The chemical problem on this bacterial ParE-like toxin domain-containing protein was how to cover a patch of aliphatic and aromatic side chains while also satisfying the mixed charges around it. The starting minibinder approached it with its second and third helices. All structures and binding outcomes here are computational predictions, not measurements, and only experiments could confirm them.

Target sequence: MQSRTTRQFWRLFRDLPFPAQRDAKRAYRLFQSNPAHPGLQFKRLEGEDNIYSVRIGLEYRALAVMKKDRVVWYWIGGHSEYDHLV

Starting binder: MEESLFEDLKELIELVSEAIRLADEYRRNGKGIDEKDIKEFMRKLMRLMGDIAFLRVEIADSGSSTSLSDKVFDIMEDILEALTKFMSFLLRQ

A model of the two together, with the target as the first chain:
């Protein structure tokens, strides 16, 4: 499975506190080795065919589109901001 | 590819038009905008951000990107960011 990140994702990432950036990097490495790891909570959003979320630490989430065995990470942010989108 | 980009662009234009209508409503009513309407907009925004992000990666991977298509994607992404910030502002009111 190819994992890609976008310009939008990196702009959001750079605005995160450094501990959240560290947690995001750790989640990325874990996703690479085992997308099914229960700590990631990699799951499809209800009502969406192709949009997935992961947990990053206690307070953050990231969103991806997954199709054709390709994962494109396009959003990362705090849980309250995430709740506004889903 | 051109047809998919055109459809995403049309959807973005529709979201911009809707944001303008919400901005006018906010100006008239202040804090009177229904939170449900803002959240519905945010969900559409989330979907379109994903569609555009995936399309951009597909075009790059197929070797079809050009300086023009990159500029168009940059502009669409910047507009999506601005819409997200505006909707977040409205939701906090």
């Amino acid at each position: 499975m190819q994992s890609r990140t976008t310009r939008q994702f990196w702009r959001l990432f750079r605005d995160l506190p450094f501990p959240a950036q560290r947690d995001a990097k750790r989640a990325y490495r874990l996703f690479q080795s085992n997308p099914a790891h229960p700590g990631l909570q990699f799951k499809r959003l209800e009502g969406e065919d192709n949009i997935y979320s992961v947990r990053i630490g206690l307070e953050y989430r990231a969103l991806a589109v997954m199709k054709k065995d390709r994962v494109v990470w396009y959003w990362i942010g705090g849980h309250s901001e995430y709740d506004h989108l889903v | 590819m051109e047809e998919s980009l055109f459809e995403d662009l049309k959807e973005l234009i529709e979201l911009v038009s809707e944001a303008i209508r919400l901005a006018d409503e906010y100006r008239r009513n202040g804090k009177g905008i229904d939170e449900k309407d803002i959240k519905e907009f945010m969900r559409k925004l989330m979907r379109l951000m994903g569609d555009i992000a995936f399309l951009r990666v597909e075009i790059a991977d197929s070797g079809s990107s050009t300086s023009l298509s990159d500029k168009v994607f940059d502009i669409m992404e910047d507009i999506l960011e601005a819409l997200t910030k505006f909707m977040s502002f409205l939701l906090r009111q």

Binder helix 2 lay across the target's strands, with M46 against target L45 and L63, M49 and A53 against target Y74, and F54 over target V65 and V72. Acidic side chains on helix 3 faced target R7 and R11. Every swap below was made in the binder, and each mutant was built on and compared with the incumbent, the best design up to then.

## Mutant 1

R47W+A53L+F54R+R56V was strongly disfavored by the calculation. No reliable pose emerged, so the new contacts were unknown. F54R was a plausible culprit, replacing a ring over target V65 and V72 with a positive charge near target K67 and R70.

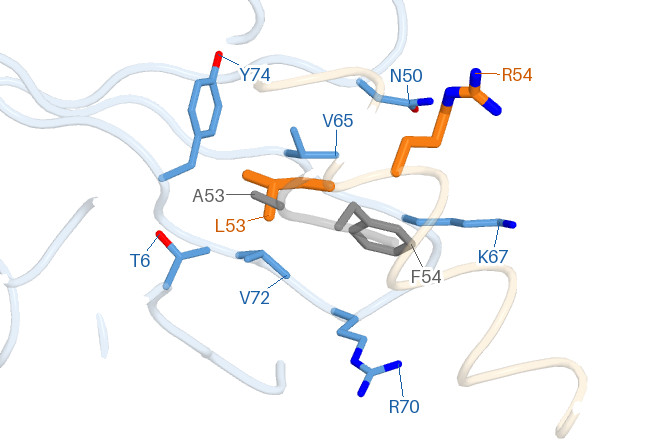
F54R and A53L near target V65, V72 and Y74, with old side chains gray, new ones orange and target residues blue. Here and below, any dashes link polar atoms that lie close in one sampled model; the description keeps to bonds found in a majority of the models.

## Mutant 2

R47I+F54Y+E81D left predicted affinity about the same. Y54 kept the ring contacts and added hydrogen bonds to target R70 and the K67 backbone. I47 gave up the salt bridge to target E48 but reached target I51, while the shorter D81 lost its bridge to target R11. Gains and losses may have cancelled, and the starting design stayed.

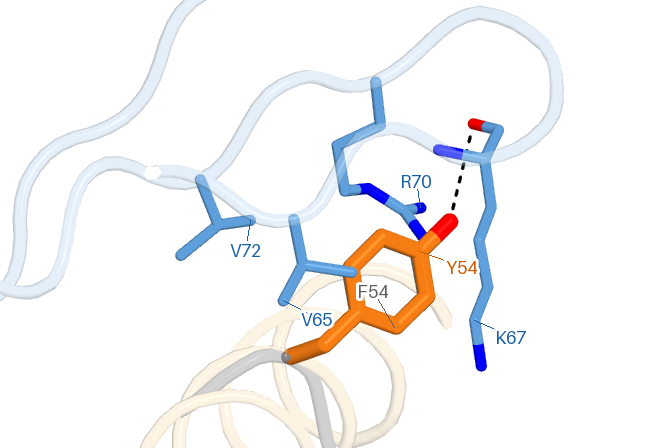
F54Y with target V65, K67, R70 and V72.

## Mutant 3

With K39R+G50A+F54Y+E77N, the modelled interaction got stronger. Glycine 50 had hardly reached the target, whereas the alanine methyl nestled against target I51, V65 and Y74. R39 hydrogen-bonded to the target D83 backbone, N77 traded a salt bridge with target R7 for contact with target Q8, and Y54 kept the same neighbors without hydrogen bonds. Filling the gap at 50 plausibly helped, though no swap was isolated. All four were carried forward.

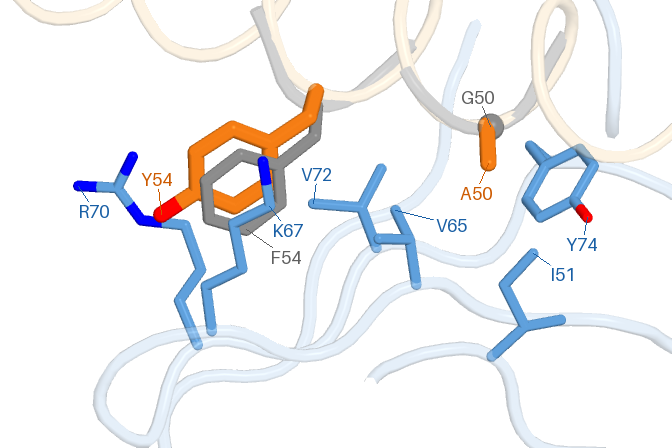
F54Y and G50A with target I51, V65, K67, V72 and Y74.

## Mutant 4

L9F+E81D+M87F was predicted to stabilize the complex and became the incumbent. The contacts explained little: neither phenylalanine steadily touched the target, and D81 lost the bridge to target R11. Binder M49 did gain target W75 and L85, so the larger rings may have subtly adjusted how the helices sat.

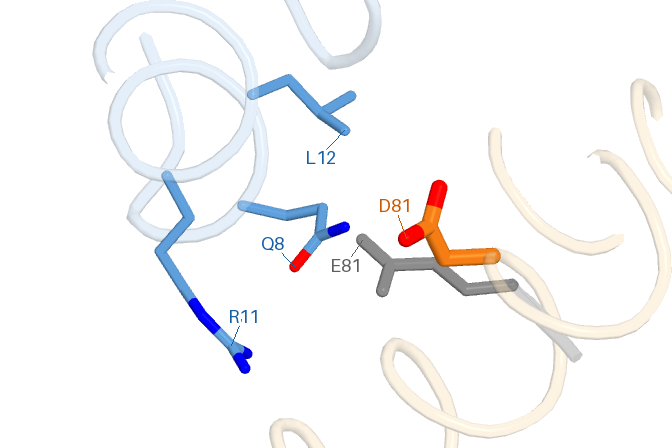
E81D with target Q8, R11 and L12.

## Mutant 5

Predicted affinity was much lower for R47T+Y54F+E58P. T47 lost the bridge to target E48, F54 drew away from target R70 and V72, and binder M46 lost its backbone hydrogen bond to target Y74. Phenylalanine had served at 54 originally, so I suspected the proline, which lacks the backbone NH that a helix needs.

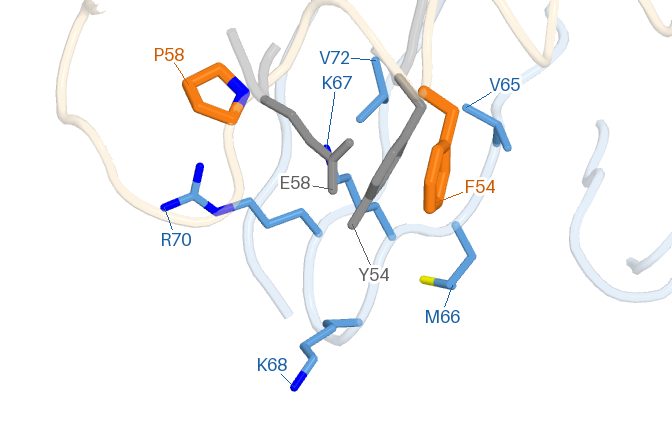
Y54F and E58P with target V65, K67, R70 and V72.

## Mutant 6

A53S+R56L+D70F+S88K made the modelled interaction far weaker. S53 set a hydroxyl against target Y74, and K88 exchanged a hydrogen bond to target H84 for a bridge to target E81. F70 found no partner. L56 removed a like-charge pairing with target R7 but also lost that contact, so relieving an apparent repulsion did not rescue the set.

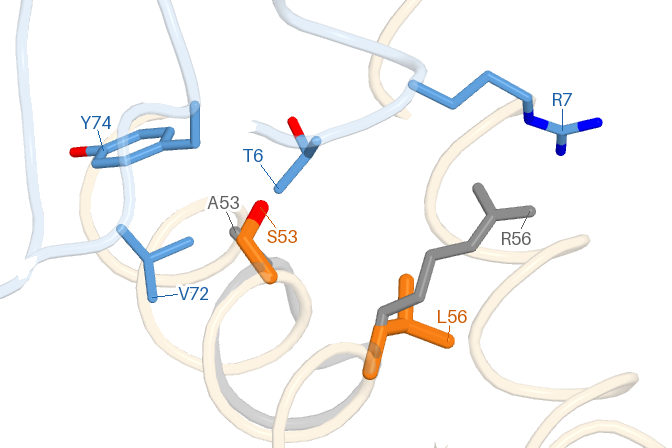
A53S and R56L with target R7, V72 and Y74.

## Mutant 7

The calculation disfavored R39Q+Y54K+K85R. Q39 lost the hydrogen bond to the target D83 backbone, and K54 retained only target V65 from the tyrosine's neighbors. R85 gained a salt bridge to target D15. A thin, positive chain was probably a poor substitute for a ring beside target K67 and R70.

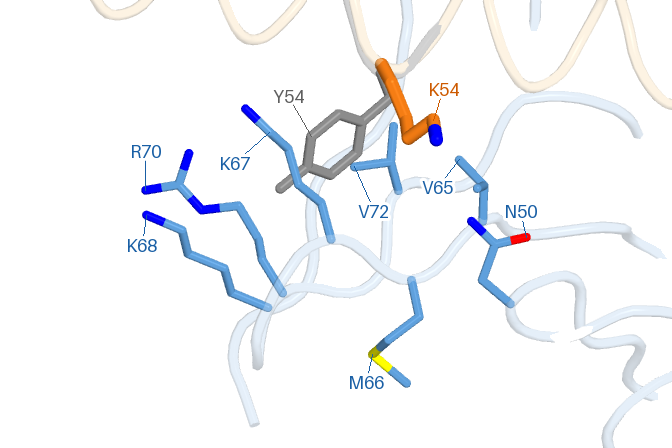
Y54K with target V65, K67, R70 and V72.

## Mutant 8

R47K+A50F+L91E was predicted to destabilize the complex severely, and no trustworthy pose was found. Lysine kept the charge at 47, making the other swaps likelier causes. F50 probably overfilled the space between target I51, V65 and Y74, while E91 put a charge where leucine had touched target H84.

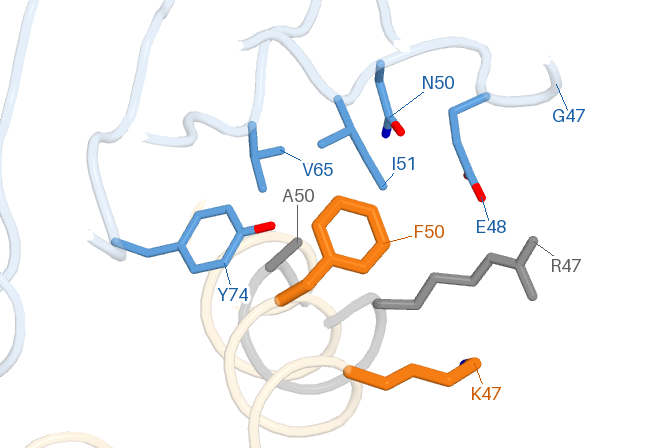
A50F and R47K near target E48, I51, V65 and Y74.

## Mutant 9

For R47W+A50V+V57I+T84W, predicted affinity fell sharply. The binder could not be placed with confidence. Crowding was a reasonable guess, since valine added branching in the tight space at 50 and tryptophan replaced a small threonine against target E81 and L85.

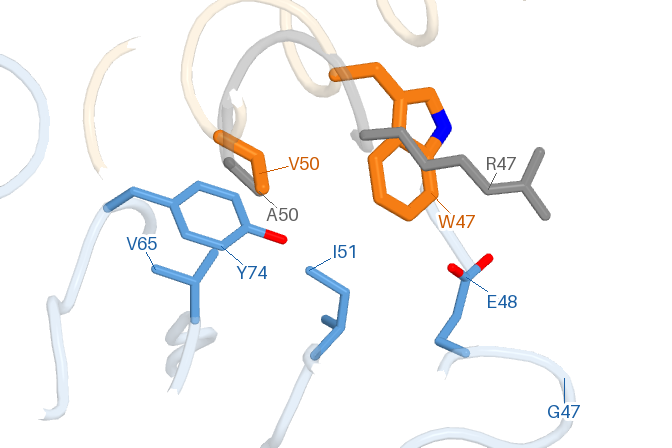
A50V and R47W near target E48, I51, V65 and Y74.

## Mutant 10

The modelled interaction got weaker with D37K+M49F+K85R. F49 kept target Y74 and reached target Q8 but lost target W75 and L85, and binder M46 lost target L63 and its hydrogen bond. K37 stayed clear of the target, and R85 again paired with target D15. The rigid ring seemed to fit less well than flexible methionine.

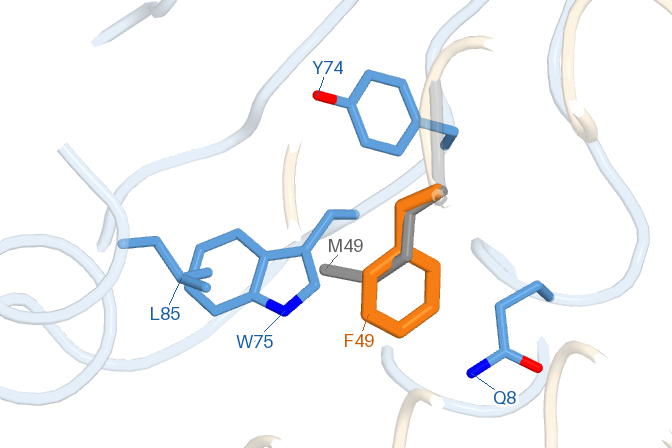
M49F with target Q8, Y74, W75 and L85.

## Mutant 11

M46D+R47I+A50G+T84S was heavily disfavored by the calculation, with no dependable pose. I47 and G50 had both appeared in well-placed designs, which pointed toward D46. It would have brought a carboxylate among target L45, L63 and L85, close to the acidic target E48.

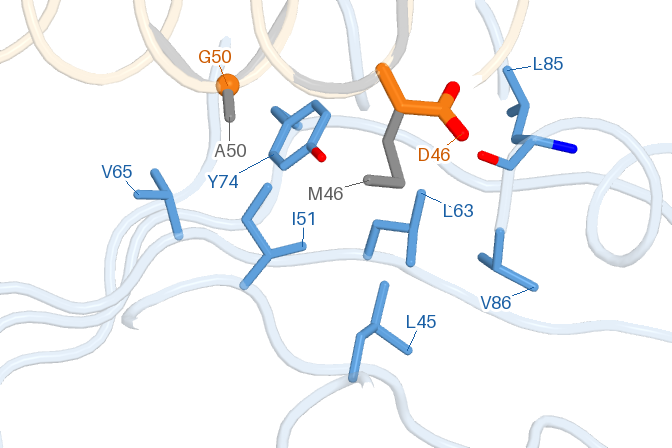
M46D and A50G, overlaid on the incumbent's pose, with target L45, I51, L63, Y74 and L85.

## Mutant 12

R47Y+A53M+S88H gave much lower predicted affinity. Each new side chain actually reached more of the target: Y47 added target I51, M53 added target T6 and Q8, and H88 added target S80 and E81. However, the bridge from position 47 disappeared, binder R43 lost its hydrogen bond to the target E46 backbone, and binder M46 lost target L45. The extra bulk may have unseated helix 2.

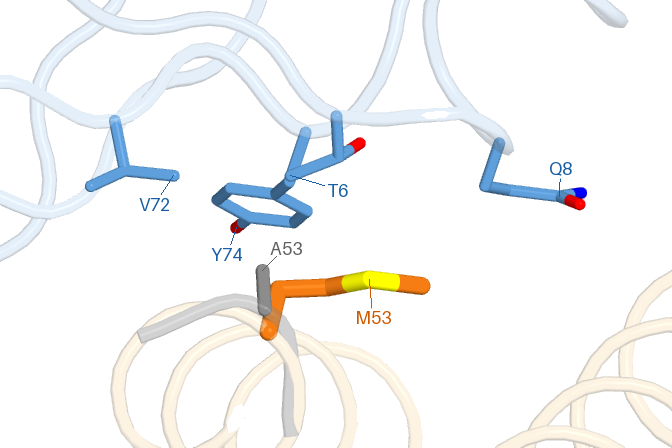
A53M with target T6, Q8 and Y74.

## Mutant 13

N77D+K85R+R92K made no appreciable difference to the modelled interaction. D77 still touched target Q8, while R85 and K92 formed salt bridges to target D15 and E81, respectively. Such peripheral pairs may have been worth little in water, or were offset by losses such as binder M49's contact with target W75. The incumbent stayed.

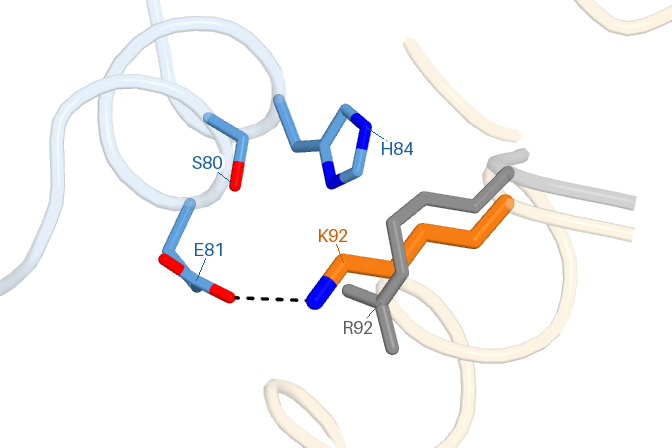
R92K with target S80, E81 and H84.

## Mutant 14

R39Y+R43A+A50M+V57I was predicted to destabilize the complex greatly, and the binder shifted. Y39 lost the hydrogen bond to target D83, and A43 gave up arginine's links to target E46 and E48. M50 kept alanine's neighbors, perhaps by pushing the helix away, while I57 left target R4 and R70 for target K67.

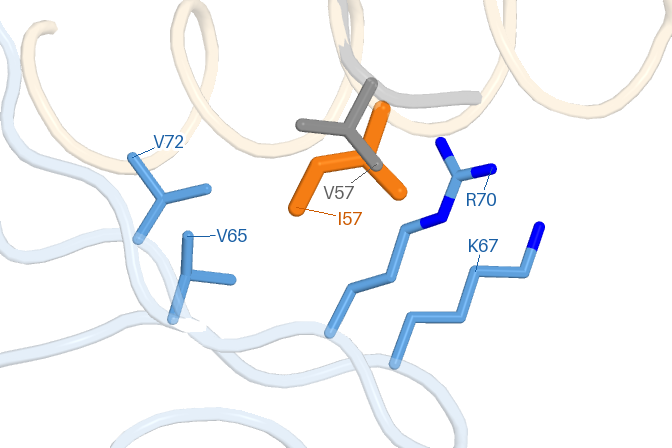
V57I, with the incumbent overlaid on the mutant's pose, beside target K67, R70 and V72.

## Mutant 15

Under M42K+R43I+D78L, the modelled interaction weakened drastically. I43 and L78 made no steady target contact, forfeiting salt bridges to target E48 and R11, respectively. K42 gained a hydrogen bond to the target V86 backbone, but binder M46 slipped off target L45 and L63. Nonpolar side chains apparently had little to offer these charged edges.

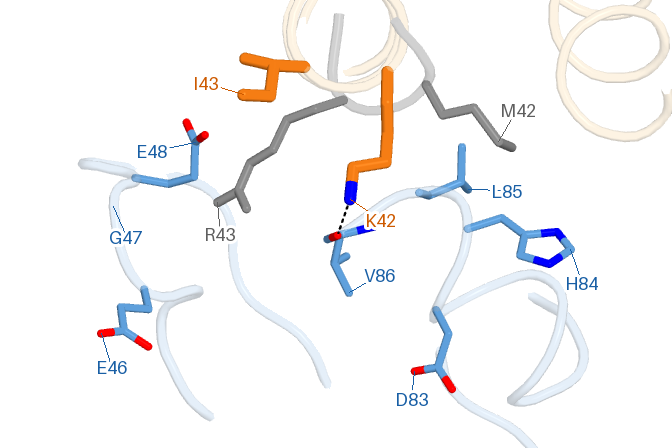
R43I and M42K with target E46, E48, H84 and V86.

## Mutant 16

The calculation strongly disfavored M46Q+A53L+D78E+S88T, and the pose moved. Q46 left most of methionine's pocket, keeping target L85 and hydrogen-bonding to target Q8, plausibly because an amide seeks polar partners. L53 spread onto target T6, V65 and V72, while E78 lost target R11 and T88 lost target H84.

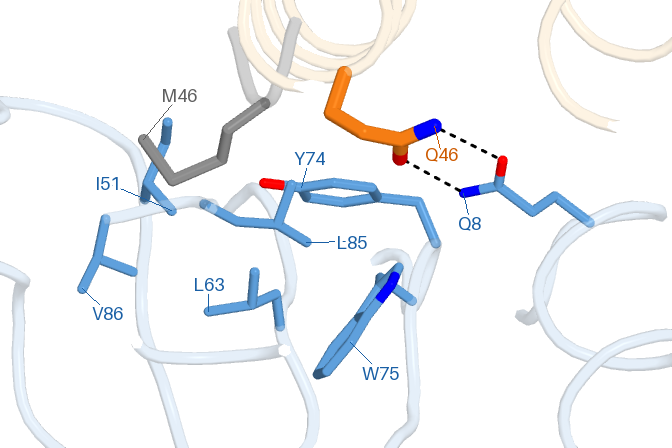
M46Q with target Q8, L63, Y74 and L85.

## Mutant 17

Predicted affinity dropped steeply with R39M+M46F+A50N+L91I, and the pose was too uncertain to interpret. M39 could not supply arginine's hydrogen bond. F46 was perhaps too rigid for the pocket at target L63 and L85, and N50 too large and polar beside target I51.

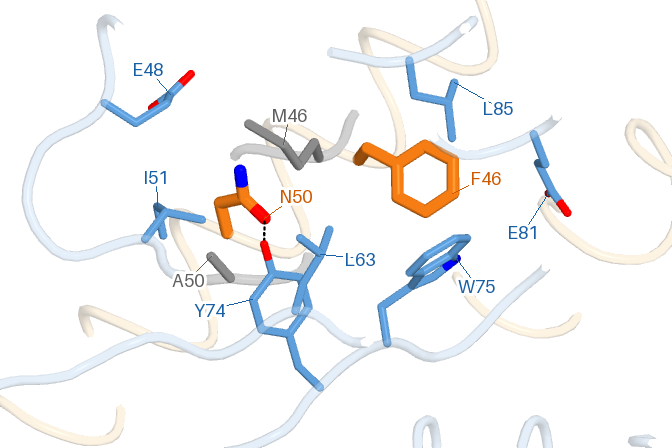
M46F and A50N near target I51, L63, Y74 and L85.

## What the predictions favored

The best design overall was mutant 4, which carried L9F+K39R+G50A+F54Y+E77N+E81D+M87F relative to the start.

Final binder: MEESLFEDFKELIELVSEAIRLADEYRRNGKGIDEKDIREFMRKLMRLMADIAYLRVEIADSGSSTSLSDKVFDIMNDILDALTKFFSFLLRQ

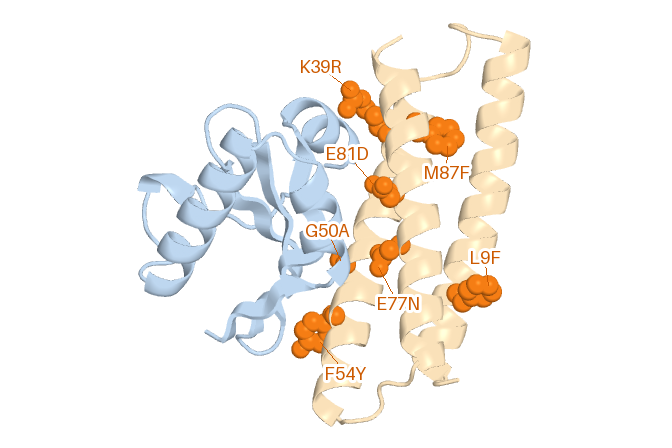
The final complex, with the target pale blue, the binder pale orange and side chains that differ from the start as orange spheres.

Because swaps came in groups, the preferences at single positions remained inferences. Binder helix 2 carried the center of the interface. There the predictions favored flexible, nonpolar methionine at 46 and 49, against target L45, L63, Y74 and L85. They favored alanine at 50 and 53, where the helix ran close to target Y74, with an aromatic ring at 54 and valine at 57 over target V72.

Around that center, the favored design matched the target's polar groups. Binder R39 met the target D83 backbone, R43 and R47 met target E48, and D61, D74 and D78 faced target arginines. Binder S88 and L91 lay against target H84. The bridges from 47 and 81 appeared dispensable, and extra peripheral bridges brought no clear predicted gain.

The calculations argued against anything larger than alanine at 50 or 53, polar or aromatic replacements for the central methionines, positive charge at 54, proline at 58, and stripping the charge from 43 or 78.